# Editing an antibody Fv against a Meloidogyne CID domain-containing protein

Target, the CID domain-containing protein: MVSASEAAEEYRAVLSDLSRNDKTQINLLTILAEDYASYSSEIVGVIEETLYKCSVPLKIVMLYVIDSIVKNVQITGGYRELFAKKIVDMIVHVFKEVDIS

Starting Fv: VH: DVQLQESGPSLVKPSQTLSLTCSVTGDSVSSDVWSWIRKFPGNRLEYMGYVHDSRYFYYNPSLKSRISITRDTSKNQYYLDLNSVTTEDTATYYCANALGYYWGQGTLVTVSA VL: DIVLTQSPATLSVTPGNSVSLSCRASQSIGNGLHWYQQKSHESPRLLIKAASTLMSGIPSRFSGSGSGTDFTLSINSVETEDFGMYFCQQRYVALKTFGGGTKLEIK

The site is mostly helical, with hydrophobic V14, L28 and I31 among charged D17, K23, E34 and D35. The heavy chain covers much of it, while the light chain meets E34, D35 and the Q74–T76 loop. Binder residues carry H: (heavy) or L: (light) and are numbered sequentially along each chain; target residues have no prefix.

All structures and outcomes here are computed, and none has been measured. Each variant is built on, and compared with, the incumbent, the best design so far.

## 1. H:S31D

H:S31, in CDR-H1, rests against K23 and makes a backbone hydrogen bond to N27. The edit is predicted to strengthen binding, and this variant becomes the incumbent.

Aspartate keeps those contacts, while H:D27 loses its salt bridge to K23. Negative charge beside the lysine may help, although the contacts alone do not explain the gain.

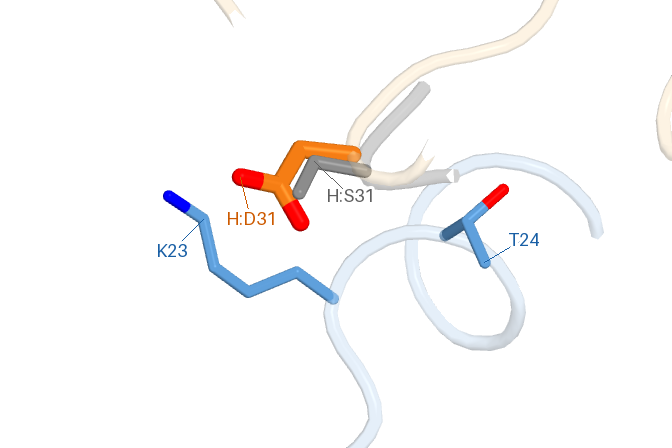
H:S31D beside K23 and T24, with the old side chain gray, the new one orange and target residues blue. In every panel, a dashed line is a polar contact in that particular model; the text follows the consensus of the predictions, so the two can differ.

## 2. H:H52Y/L:N31D

H:H52, in CDR-H2, lies against T24 and L28 and hydrogen-bonds to Q25. L:N31, in CDR-L1, touches I75 and hydrogen-bonds to T76. Together the edits are predicted to be neutral, so neither is kept.

Tyrosine touches the same residues but loses the Q25 bond, and aspartate preserves the loop contacts. H:D31 trades its K23 contact for a backbone bond to T24. Either both edits matter little or they cancel.

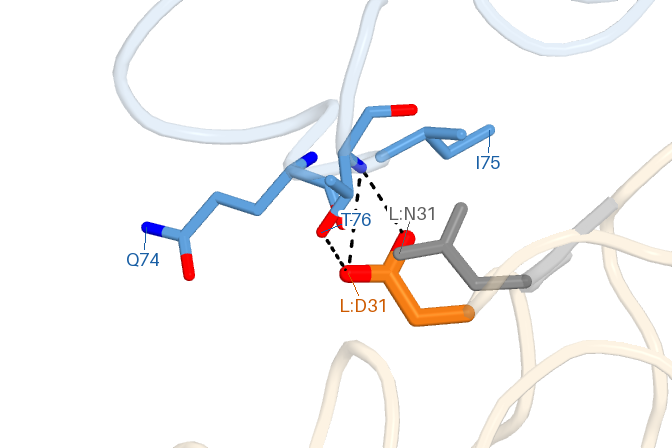
L:N31D with Q74, I75 and T76.

## 3. H:H52Y

Here the histidine that contacts T24, Q25 and L28 is the only residue replaced. The predicted effect is negative, and the incumbent stays.

The larger ring still covers this patch, so the missing Q25 hydrogen bond is a plausible cost. Comparison with variant 2 suggests that L:N31D compensates there.

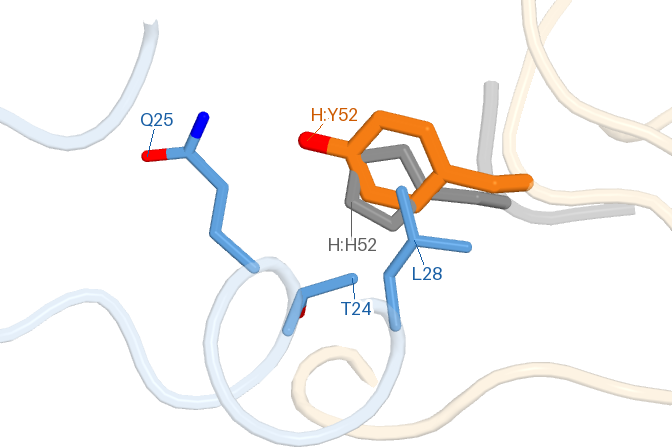
H:H52Y with T24, Q25 and L28.

## 4. H:Y50A

H:Y50, in CDR-H2, sets its ring against I31 and hydrogen-bonds to D35. With alanine, the Fv is predicted to bind far more weakly, and the edit is dropped.

No reliable complex emerges. A methyl group probably cannot cover I31, and it offers D35 no hydrogen bond.

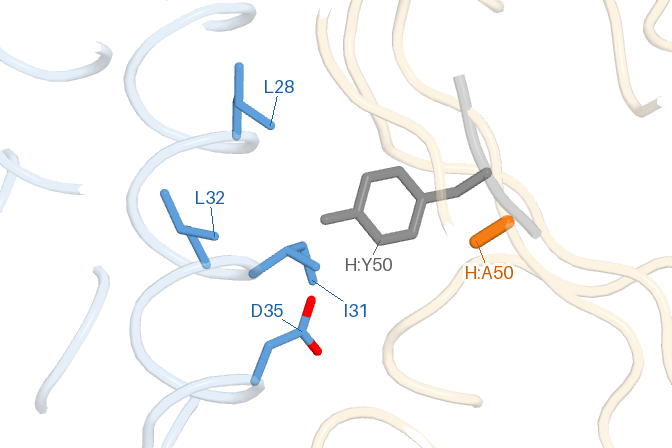
H:Y50A with L28, I31, L32 and D35.

## 5. H:Y50L

The same tyrosine, spanning I31 and D35, now becomes leucine. This edit is predicted to be strongly deleterious and is set aside.

Again the binding arrangement is uncertain. Leucine supplies hydrophobic bulk without a polar tip, which suggests that bulk alone is insufficient here.

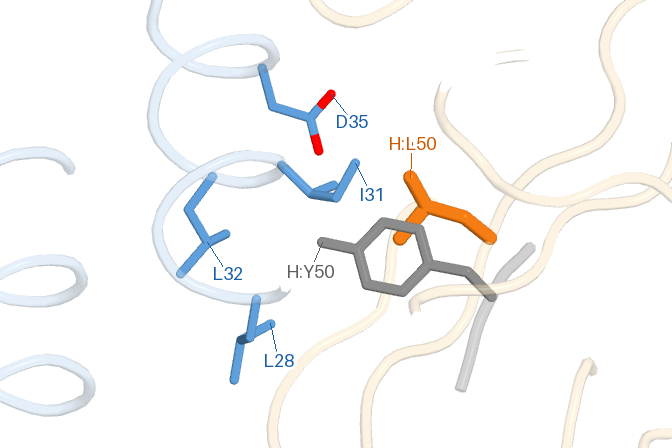
H:Y50L with L28, I31, L32 and D35.

## 6. H:H52F/H:R55D/L:V93I

H:H52 contacts T24, Q25 and L28, H:R55 forms a salt bridge with D17, and L:V93 grazes D35. The variant is predicted to bind much worse and is discarded.

Phenylalanine retains T24 and L28 but loses Q25, while isoleucine remains peripheral. H:D55 finds no lasting partner, H:Y56 loses its bond to D17, and CDR-H1 contacts shift. Placing an acid near D17 is a likely penalty, though no edit is isolated.

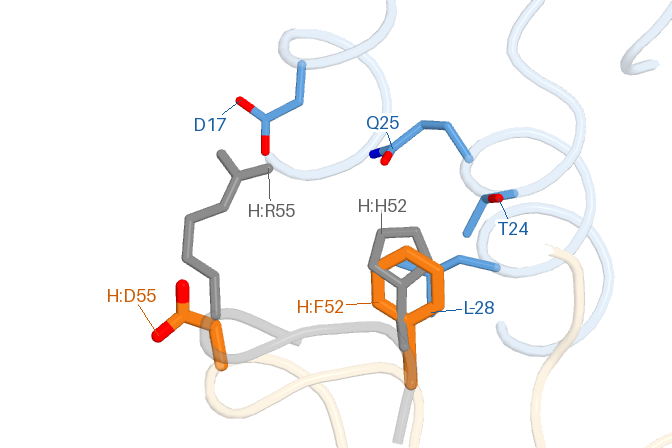
H:H52F/H:R55D with D17, T24, Q25 and L28.

## 7. H:L99Y/L:R91A

H:L99, in CDR-H3, sits against I31 and N72, and L:R91, in CDR-L3, forms a salt bridge with E34. The predicted effect is strongly negative, leaving the incumbent in place.

The Fv cannot be placed with confidence. Tyrosine may crowd the helix, and alanine cannot pair with E34; either could be responsible.

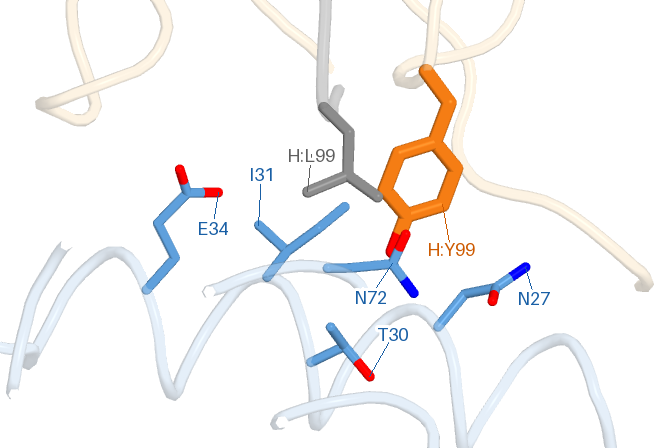
H:L99Y with N27, T30, I31, E34 and N72.

## 8. H:D32L/H:Y50R/L:N31T

H:D32 makes a backbone hydrogen bond to T24, H:Y50 spans I31 and D35, and L:N31 engages I75 and T76. The combination is predicted to bind more tightly, and all three edits enter the incumbent.

Arginine lies along I31 and forms a salt bridge with D35, apparently filling both of tyrosine's roles. Threonine keeps a bond to the T76 backbone. Leucine only brushes the target, but CDR-H1 backbone bonds rearrange: H:S30 now engages T24, and H:V33 replaces H:D31 at N27. The gain cannot be assigned to one edit.

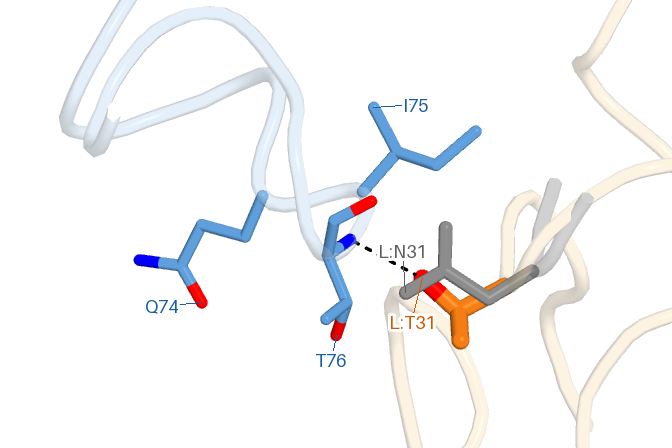
L:N31T with Q74, I75 and T76.

## 9. H34Y in the light chain (L:H34Y)

L:H34, in CDR-L1, makes only glancing contact with E34. Tyrosine is predicted to weaken binding sharply and is not kept.

It gains a hydrogen bond to E34, and H:D31 gains a backbone bond to T24, so the contacts do not explain the loss. The larger ring might disturb packing between the antibody chains.

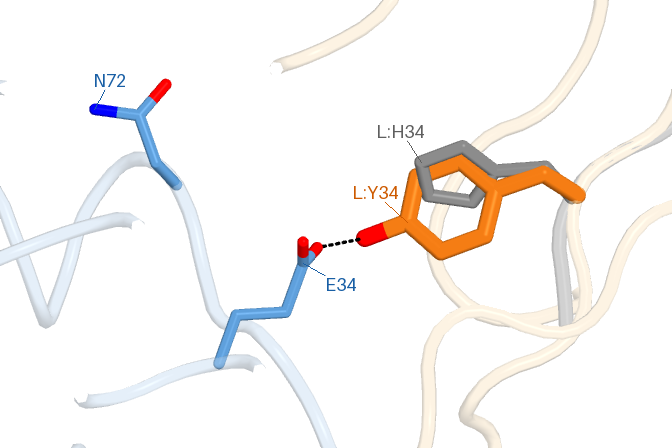
L:H34Y with E34 and N72.

## 10. H:D31N/L:T31N

H:D31 rests against K23, and L:T31 bonds to the T76 backbone. Asparagine at both positions is predicted to be strongly deleterious, so the incumbent stands.

H:N31 leaves K23 and just skims N27, whereas L:N31 adds contacts along Q74–T76. Losing the charge near K23 would fit variant 1, but the light-chain edit may also contribute.

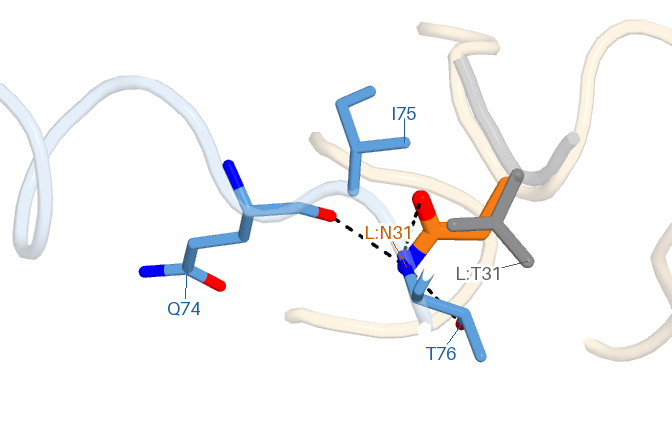
L:T31N with Q74, I75 and T76.

## 11. L:K49H/L:Y92H/L:K96Q

Framework residue L:K49 hydrogen-bonds to the K71 backbone. In CDR-L3, L:Y92 covers A37, S38 and I75, and L:K96 forms salt bridges with E34 and D35. This variant is predicted to bind far worse and is dropped.

It yields no dependable structure of the complex. Lost charge pairing is a plausible cause, as are the shorter reach at L:49 and the smaller ring at L:92.

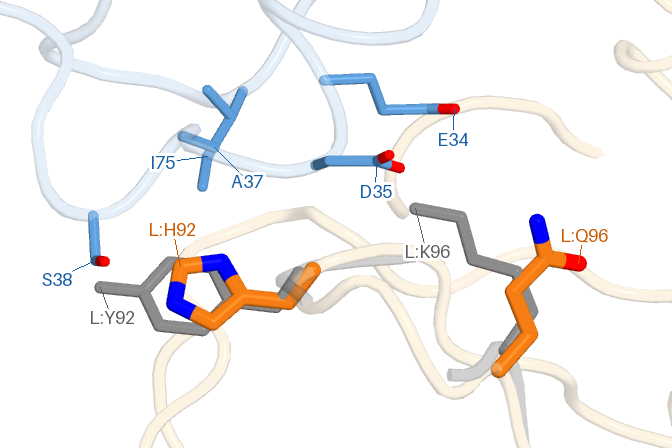
L:Y92H/L:K96Q laid onto the incumbent's pose, with E34, D35, A37, S38 and I75.

## 12. H:R50Q

H:R50 runs along I31 and pairs with D35. Glutamine has a large negative predicted effect and is not adopted.

No convincing binding mode appears. Glutamine can donate hydrogen bonds but is shorter than arginine or tyrosine, so it may be unable to cover I31 and still reach D35.

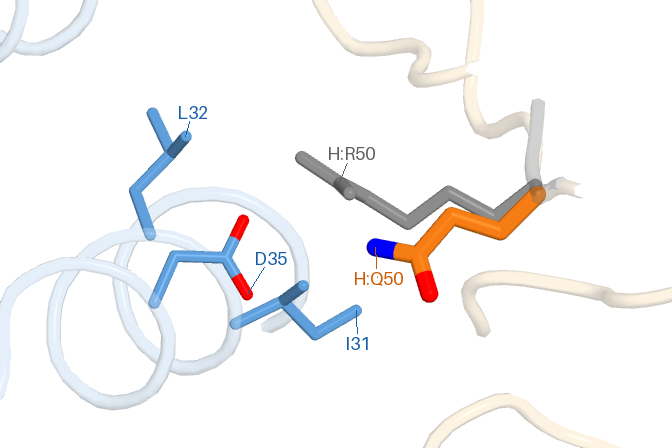
H:R50Q laid onto the incumbent's pose, with I31, L32 and D35.

## 13. H:Y56N/H:Y101L/L:R91W

H:Y56 covers V14 and L28 and hydrogen-bonds to D17, H:Y101 hydrogen-bonds to N72, and L:R91 pairs with E34. These edits are predicted to weaken binding greatly, and none is retained.

The complex is too uncertain to read contacts from. Asparagine offers less hydrophobic surface, leucine lacks a hydroxyl and tryptophan lacks a charge, so each could share the blame.

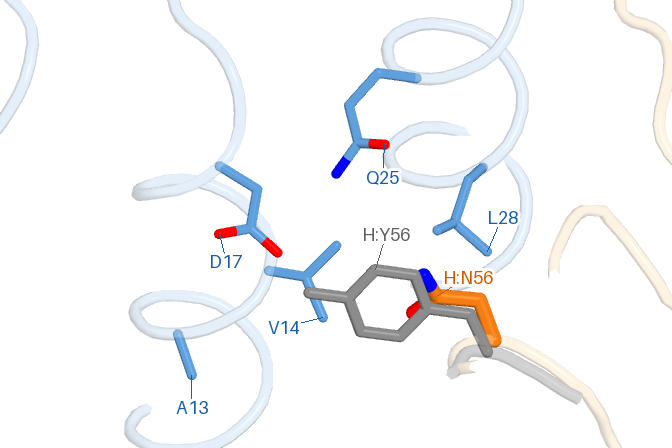
H:Y56N laid onto the incumbent's pose, with A13, V14, D17, Q25 and L28.

## 14. H:R50Y/H:H52Y

H:R50 contacts I31 and D35, while H:H52 touches T24 and L28 but no longer bonds to Q25. The pair is predicted to be beneficial and joins the incumbent.

H:Y50 covers I31 and hydrogen-bonds to D35, H:Y52 lies across T24, Q25 and L28, and L:A94 gains a backbone-to-backbone bond with D35. Unlike in variant 3, H:H52Y has no Q25 bond to sacrifice, which may explain why it is accommodated. Neither edit is tested alone in this background.

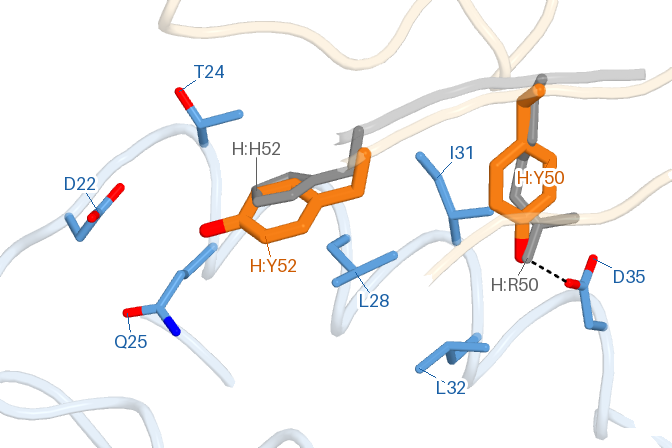
H:R50Y/H:H52Y with D22, T24, Q25, L28, I31, L32 and D35.

## 15. H:L32D/L:G30E/L:T31N

H:L32 brushes T24 and N27, L:G30 grazes I75, and L:T31 bonds to the T76 backbone. The Fv is predicted to bind much more weakly, so the incumbent is unchanged.

Both acids make only marginal contact, and asparagine adds loop bonds. H:D31 replaces H:V33 in the backbone bond to N27, and L:Y92 loses I75. Altered loop shapes may be responsible. As in variant 10, the extra bonds from L:N31 accompany a predicted loss.

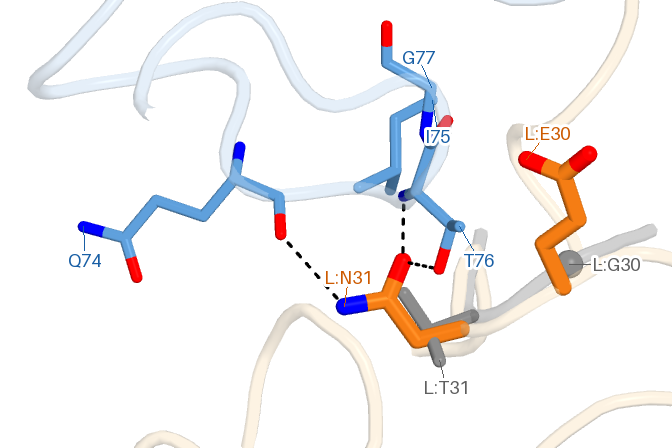
L:G30E/L:T31N with Q74, I75, T76 and G77.

## What the predictions favor

The best design is variant 14, which differs from the start by H:S31D/H:D32L/H:H52Y/L:N31T. It has a confidently modelled interface and is predicted to bind far better.

Final Fv: VH: DVQLQESGPSLVKPSQTLSLTCSVTGDSVSDLVWSWIRKFPGNRLEYMGYVYDSRYFYYNPSLKSRISITRDTSKNQYYLDLNSVTTEDTATYYCANALGYYWGQGTLVTVSA VL: DIVLTQSPATLSVTPGNSVSLSCRASQSIGTGLHWYQQKSHESPRLLIKAASTLMSGIPSRFSGSGSGTDFTLSINSVETEDFGMYFCQQRYVALKTFGGGTKLEIK

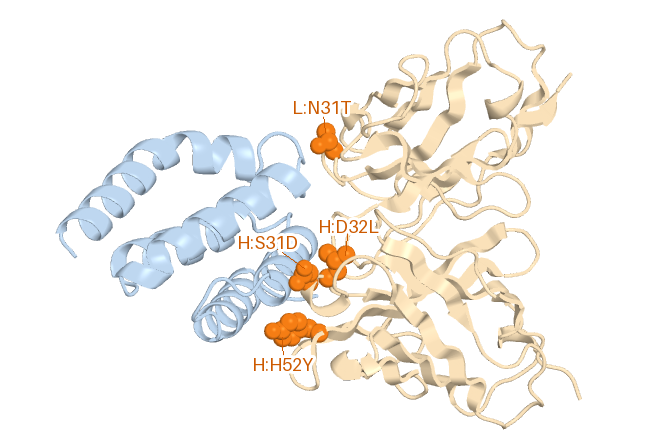
The final complex, with the target pale blue, the binder pale orange and side chains that differ from the start as orange spheres.

The clearest preference is at H:50, where the predictions favor a long side chain that covers I31 and reaches D35. Tyrosine and arginine serve; alanine, leucine and glutamine do not. H:V33, H:A98 and H:L99 add hydrophobic contact with I31, and H:Y56 covers V14 and L28. Tyrosine suits H:52 only in some backgrounds.

Around this core, the favored designs pair opposite charges: H:R55 with D17, L:R91 with E34 and L:K96 with D35. They also keep aspartate at H:31 near K23, H:Y101 at N72, and L:K49 and L:Y92 beside the loops. Support for most of these comes from combined edits. Leucine at H:32 and threonine at L:31 are favored in company, without individual credit.

The predictions argue against shortening H:50, removing those charge partners or putting tyrosine at L:34. Against this target, an added hydrogen bond does not by itself signal better predicted binding.